# Changing a minibinder against a bacterial TIR domain-containing protein

The target is a TIR domain-containing protein from bacteria.

Target sequence: MARAQVFISYSGHDAFEANLLQYAIETMLAAEGVTAWAYQRDQARSEKDIAAALKQNVRESIATIFLVSPATLEGGAAQWMELAYADAFEVKTFILLHHLEYRELRAREHGVPPLLIASQCNAALEWKNIVGDIRSLVRGVHHP

Starting binder: MKNYEKVAKLLVKKAKEKGMSDEDAKELAEVFKRAVEEDGKEVAMEEIGKVFVDLAENTDISLEDISEIREEYEKEKQ

Folding the sequences together gives this model.
Amino acid sequence: MARAQVFISYSGHDAFEANLLQYAIETMLAAEGVTAWAYQRDQARSEKDIAAALKQNVRESIATIFLVSPATLEGGAAQWMELAYADAFEVKTFILLHHLEYRELRAREHGVPPLLIASQCNAALEWKNIVGDIRSLVRGVHHP
Amino acid sequence: MKNYEKVAKLLVKKAKEKGMSDEDAKELAEVFKRAVEEDGKEVAMEEIGKVFVDLAENTDISLEDISEIREEYEKEKQ
């Protein structure tokens, strides 16, 4: 059975938290064959075209999780590019807020891509809802 | 030395705030402590991850909770 990949987008300042989320997703969804791709662990150091590799990794993923924190708002250009890729490829996108509330995100709207304002904005405590949604997506049994 | 005790106490406190029993919280803190002692320096991501997932099954623990613990650990290492 082919494995399903989830792409995790994050600021380098949040690498620890992103790798922890990667571990949790792979552990909790092991039975579903889900893997999580995160730059720090998974990007080959020999890669000569990092931007193309990131674009392809988003394209191959069944979903993306964007870990959005104050560090993202201050210098998350790479994350914004990955969000644009996910949108262009119609890859399911989940926003997970970290040390940031939705109202703070909205308050900085001139510095935040409109695309980031999505129905899947999740507070930090709601991270397990994302795991459940990914499980449903992989199983393909949900018929709303 | 002092830093792993503080991290263990904080983990126990967080676990109890999130609804884990005293006994389960102490057991997970002991796993955390053992991982630190065996490594001699840093708790491996896998050990922290195991604790996090175990707590997540029964509590509302989040990445923010773990970040707070890690920040305290980093302060004590210096």

Every structure and outcome here is a computer model's prediction, with no lab measurement behind it.

## 1. Position 67

Binder S67, in helix 4, hydrogen-bonds to target E17 and H98 and rests against E17. Does the binder bind better with S to I at position 67?

Prediction: No, far worse. The model cannot place the variant reliably. Isoleucine has no hydroxyl for those bonds, and its branched bulk probably crowds a polar spot.

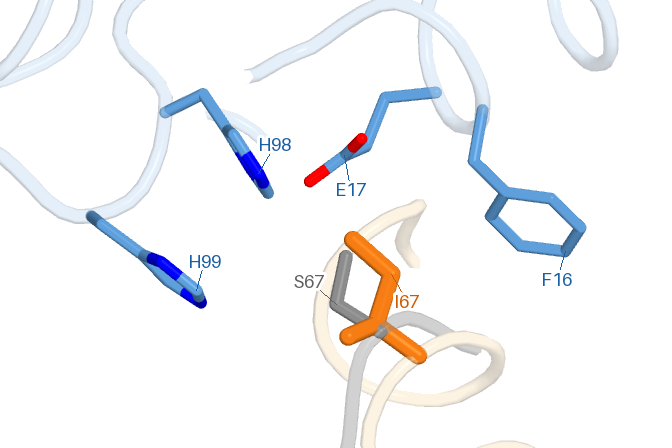
S to I at position 67 near target E17 and H98, with the old side chain gray, the new one orange and target residues blue. The close-ups each come from a single predicted structure, whose polar contacts are dashed; only those that persist from model to model count as bonds in the text.

## 2. Position 49

Binder G49, in helix 3, only grazes target L20 and Y23. Any binding penalty from G to A at position 49?

Prediction: None, and no bonus either. The new methyl meets target Y23, while contacts elsewhere come and go. There seems to be room for it but little to gain, and the starting design remains the incumbent.

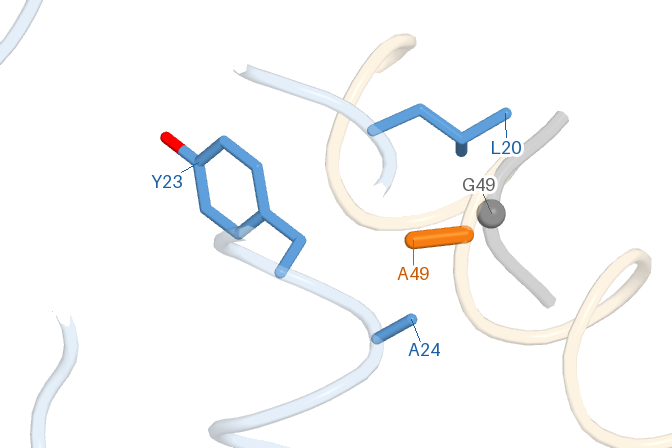
G to A at position 49, with target L20, Y23 and A24.

## 3. Position 56

Binder A56, in helix 3, sits against target W127 and makes a backbone hydrogen bond to K128. Does A to K at position 56 make a better binder than the incumbent?

Prediction: No, it binds far worse. No dependable complex emerges. A long, charged side chain may not fit where a methyl lies so close to the target.

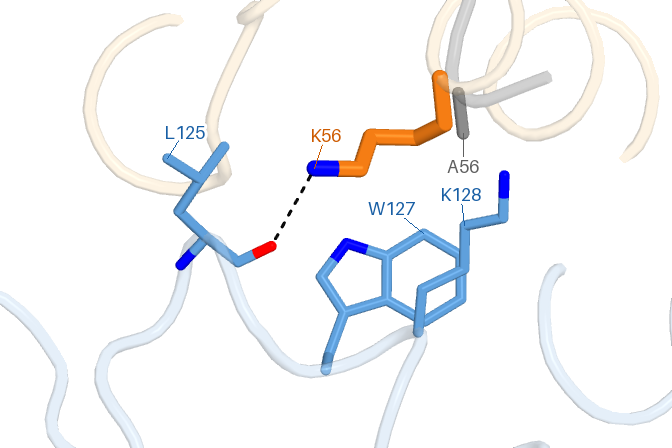
A to K at position 56, with target W127 and K128.

## 4. Positions 60, 62 and 64

In the binder's loop, D60 brushes target L125, and S62 lies against A124 and L125. Binder E64, in helix 4, contacts target H98, H99 and A124 and hydrogen-bonds to the H99 backbone. What do D to G at position 60, S to N at position 62 and E to L at position 64 do to the complex?

Prediction: They weaken it greatly. The binder's placement becomes uncertain. Leucine cannot make glutamate's side-chain hydrogen bond, but any of the changes could be responsible.

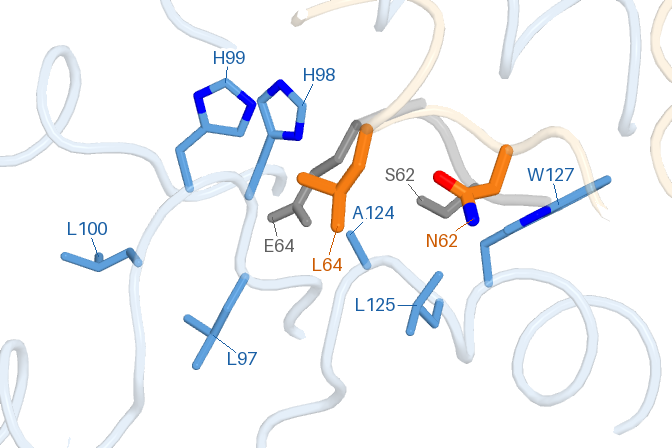
E to L at position 64 and S to N at position 62, with target H98, H99, A124 and L125.

## 5. Positions 18, 53 and 62

Binder K18, in helix 1, skims target L125, which S62 contacts along with A124. Binder V53, in helix 3, nestles against target Y23, A24 and T27. Would skipping K to F at position 18, V to H at position 53 and S to I at position 62 mean missing a better binder?

Prediction: No, binding declines sharply. The model finds no convincing arrangement. Histidine may be too large and polar for valine's niche, though its effect is not isolated.

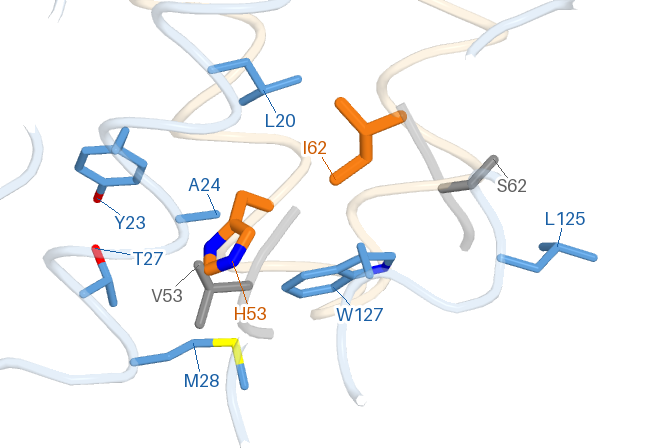
V to H at position 53 and S to I at position 62, with target Y23, A24, T27 and L125.

## 6. Position 52

Binder F52, in helix 3, presses against target L20, A24 and W127. Which way does affinity move with F to E at position 52?

Prediction: Steeply downward. The variant has no trustworthy docked position. The likely cost is trading an aromatic ring for a charge in a hydrophobic patch.

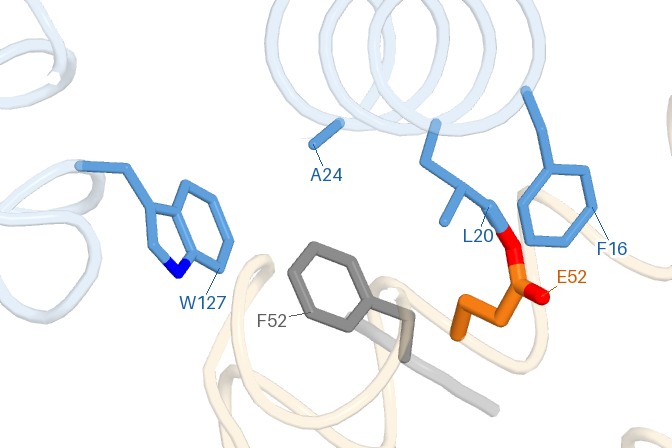
F to E at position 52, with target L20, A24 and W127.

## 7. Position 60

Binder D60 has only its glancing contact with target L125. Does the binder bind better with D to I at position 60?

Prediction: No, far worse. The model loses confidence in the complex, which so slight a contact does not explain. Aspartate often suits tight turns, so it may help shape the loop.

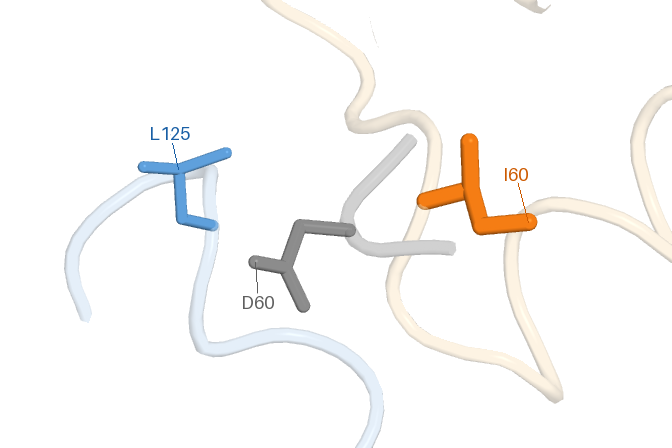
D to I at position 60 near target L125, with the variant laid onto the earlier design's pose.

## 8. Position 56

Binder A56 still lies against target W127, with its backbone bonded to K128. Any binding penalty from A to Y at position 56?

Prediction: Yes, a heavy one. No reliable fit appears. An aromatic ring fares as poorly as lysine, suggesting that size matters here.

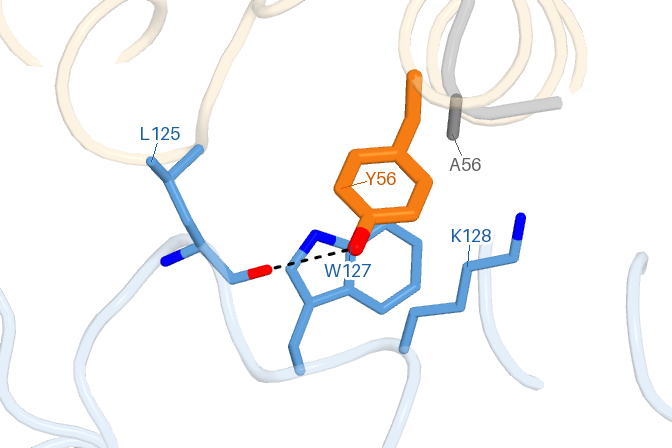
A to Y at position 56, with target W127 and K128.

## 9. Positions 52, 56 and 60

Binder F52 covers target L20, A24 and W127, A56 meets W127 and K128, and D60 grazes L125. Do F to Y at position 52, A to E at position 56 and D to H at position 60 beat the incumbent?

Prediction: No, the variant binds far worse. Its placement is unresolved. Each position has already proved sensitive alone, so the blame cannot be assigned.

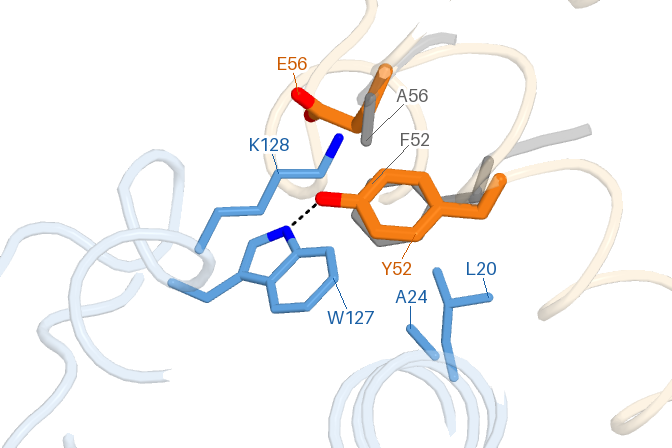
F to Y at position 52 and A to E at position 56, with target L20, A24, W127 and K128.

## 10. Position 48

Binder I48, in helix 3, leans on target F16. What does I to W at position 48 do to the strength of the complex?

Prediction: It strengthens it greatly, and this variant becomes the incumbent. W48 also rests on target F16, and its broad ring probably covers that aromatic side chain more fully. The gain comes even though binder R70 loses its salt bridge to target E17 and S67 no longer packs against that residue.

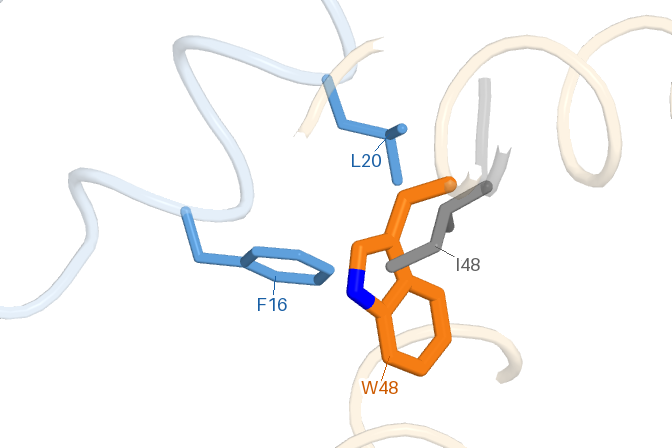
I to W at position 48, with target F16 and L20.

## 11. Position 70

In the new incumbent, binder R70 in helix 4 lies against target F16. Would passing over R to K at position 70 mean missing a better binder?

Prediction: No, it binds about the same. Lysine keeps the contact, presumably because either long side chain can lie along the ring. R70 stays.

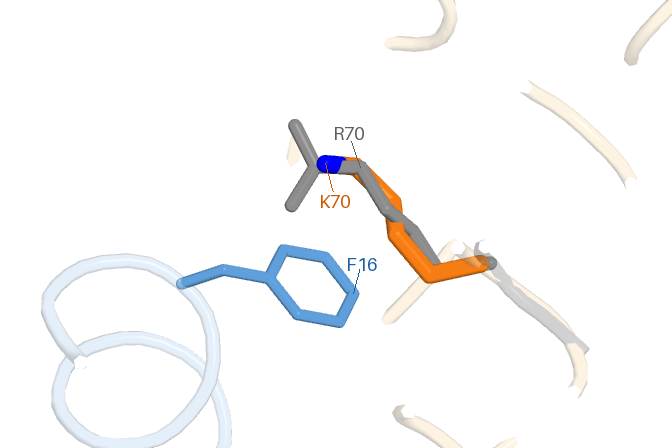
R to K at position 70, with target F16.

## 12. Positions 52, 61 and 64

Binder F52 contacts target L20, A24 and W127, and loop residue I61 bonds to W127 through its backbone. Binder E64 engages target H98, H99 and A124. Which way does affinity move with F to N at position 52, I to L at position 61 and E to D at position 64?

Prediction: Far downward. L61 keeps the backbone bond and D64 adds a hydrogen bond to target H98, but N52 no longer reaches target A24. Losing the hydrophobic ring is a plausible cause, though it is not tested separately here.

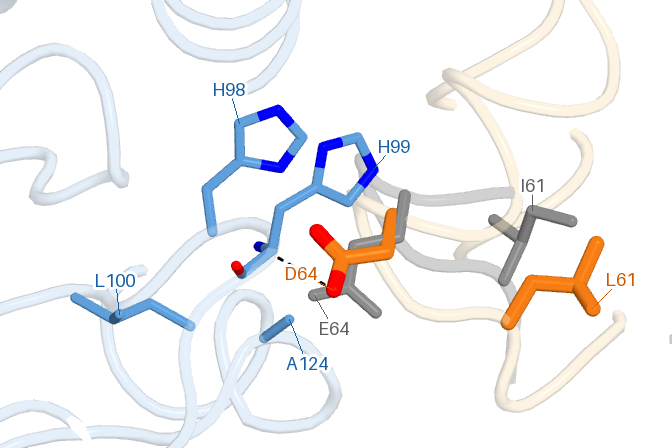
E to D at position 64 and I to L at position 61, with target H98, H99 and A124.

## 13. Position 59

Binder T59, in the loop, makes a backbone hydrogen bond to target K128. Does the binder bind better with T to W at position 59?

Prediction: No, far worse. The bond disappears and W59 hardly reaches target K128. Threonine may hold the loop in the shape that this bond requires.

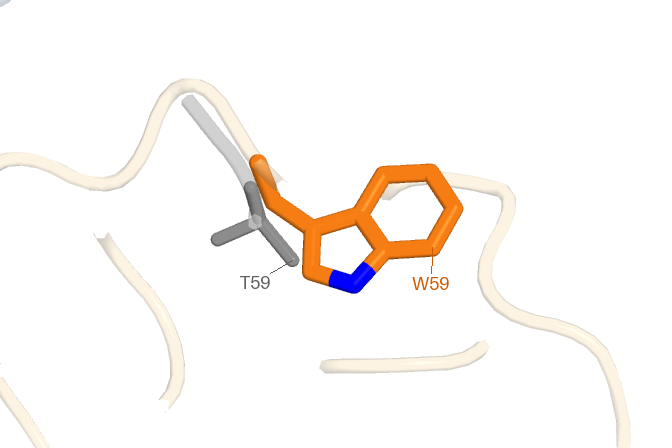
T to W at position 59, with no target residue close enough to be drawn.

## 14. Positions 63, 64 and 66

In binder helix 4, L63 contacts target E17 and L20, E64 engages H98, H99 and A124, and I66 rests on F16 and L20. Any binding penalty from L to R at position 63, E to N at position 64 and I to V at position 66?

Prediction: Yes, a large one. The model cannot settle on a complex. Burying arginine beside target L20 could be costly, although the other changes may contribute.

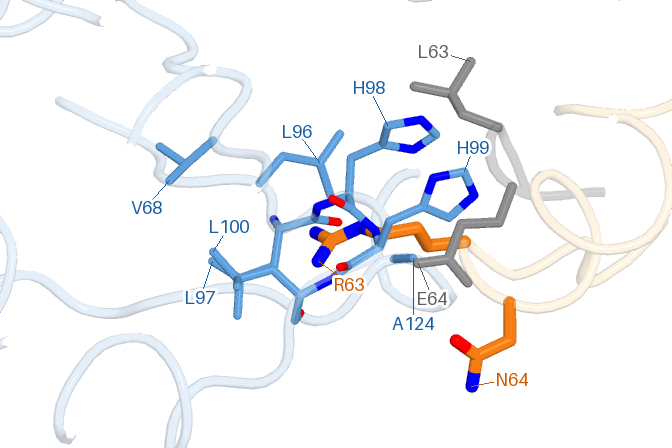
L to R at position 63 and E to N at position 64 near target L96, H98 and H99, laid onto the earlier design's pose.

## 15. Positions 45, 59 and 64

Binder M45, in helix 3, lies across target F16, N19 and L20. Binder T59 bonds to target K128, and E64 meets H98, H99 and A124. Do M to L at position 45, T to V at position 59 and E to D at position 64 improve on the incumbent?

Prediction: No, the variant binds worse. L45 keeps methionine's partners, and D64 gains a bond to target H98 but loses touch with A124. V59 loses the backbone bond despite matching threonine's size, hinting that the hydroxyl supports the loop, though no change is isolated.

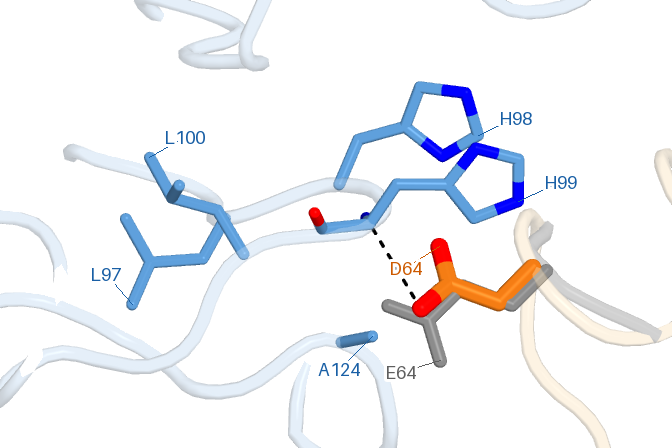
E to D at position 64, with target H98, H99 and A124.

## 16. Position 56

Binder A56 retains its contact with target W127 and its backbone bond to K128. What does A to E at position 56, on its own, do to the complex?

Prediction: It weakens it greatly. E56 gains a salt bridge to target K128 and a hydrogen bond to W127. However, binder I61 loses its backbone bond to W127, and E64 pulls away from target A124. The larger side chain probably displaces the loop, consistent with lysine and tyrosine here.

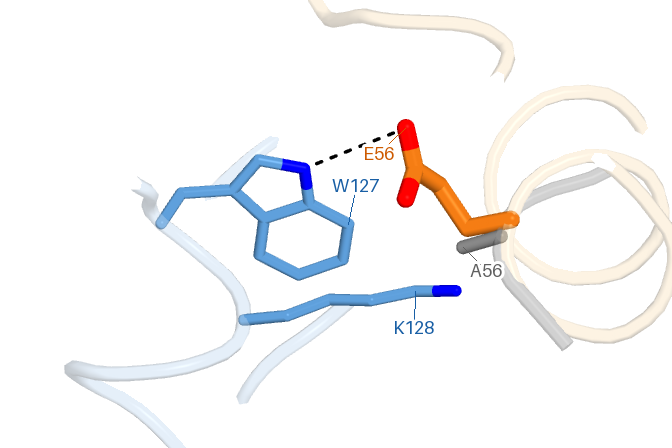
A to E at position 56, with target W127 and K128.

## 17. Positions 50, 63 and 67

Binder K50, in helix 3, just brushes target Y23. Binder L63 contacts target E17 and L20, and S67 hydrogen-bonds to E17. Would skipping K to A at position 50, L to I at position 63 and S to G at position 67 mean missing a better binder?

Prediction: Yes, it binds better and becomes the incumbent. A50 remains peripheral, while I63 keeps leucine's partners and also reaches target L67 in a strand. Binder G67 gives up the hydrogen bond and only skims target F16 and E17. Deeper packing and less crowding may help, but the changes share the credit.

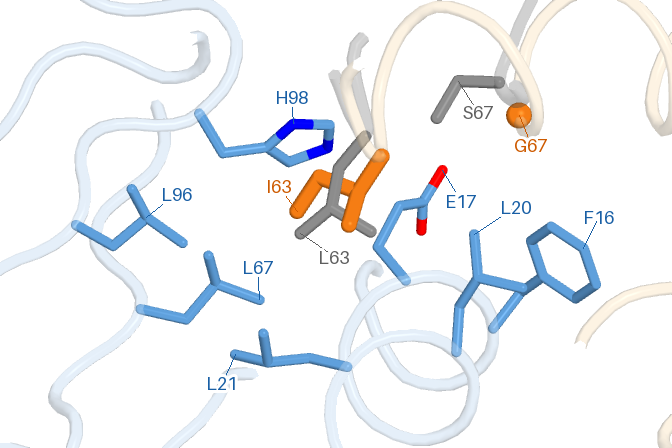
L to I at position 63 and S to G at position 67, with target F16, E17, L20 and L67.

## What this target wants

The best design carries W48, A50, I63 and G67. It is predicted to bind far better than the start, with a confidently modelled interface.

Final binder: MKNYEKVAKLLVKKAKEKGMSDEDAKELAEVFKRAVEEDGKEVAMEEWGAVFVDLAENTDISIEDIGEIREEYEKEKQ

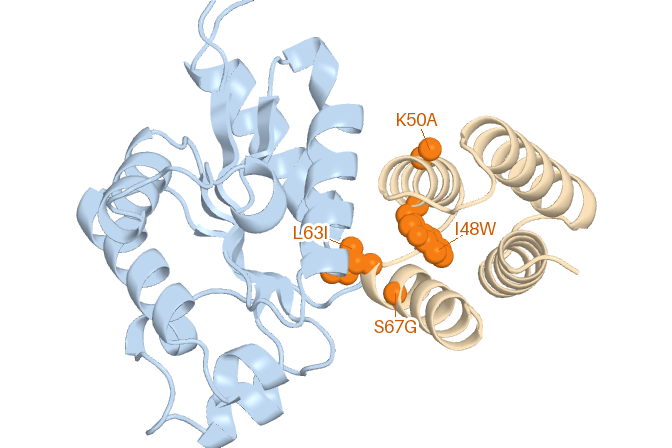
The final complex, with the target pale blue, the binder pale orange and side chains that differ from the start as orange spheres.

The predictions favor hydrophobic coverage of target F16, L20, Y23, A24 and W127. Binder M45, W48, F52, V53, I63 and I66 supply it, with tryptophan at position 48 the only single change that improves predicted binding. Arginine and lysine serve about equally at position 70.

Near target W127 and K128, the predictions favor a small side chain at binder position 56 and an intact loop, keeping T59, D60 and the backbone bonds from positions 56, 59 and 61. Binder E64 links to target H98 and H99, though its replacements appear only in combinations. Binder position 67 seems to need something small, with serine's hydrogen bond dispensable.

They disfavor polar replacements for binder F52, bulk at positions 56 and 67, and hydrophobic swaps at 59 and 60. Even a new salt bridge can accompany weaker predicted binding when the surrounding fit is disturbed.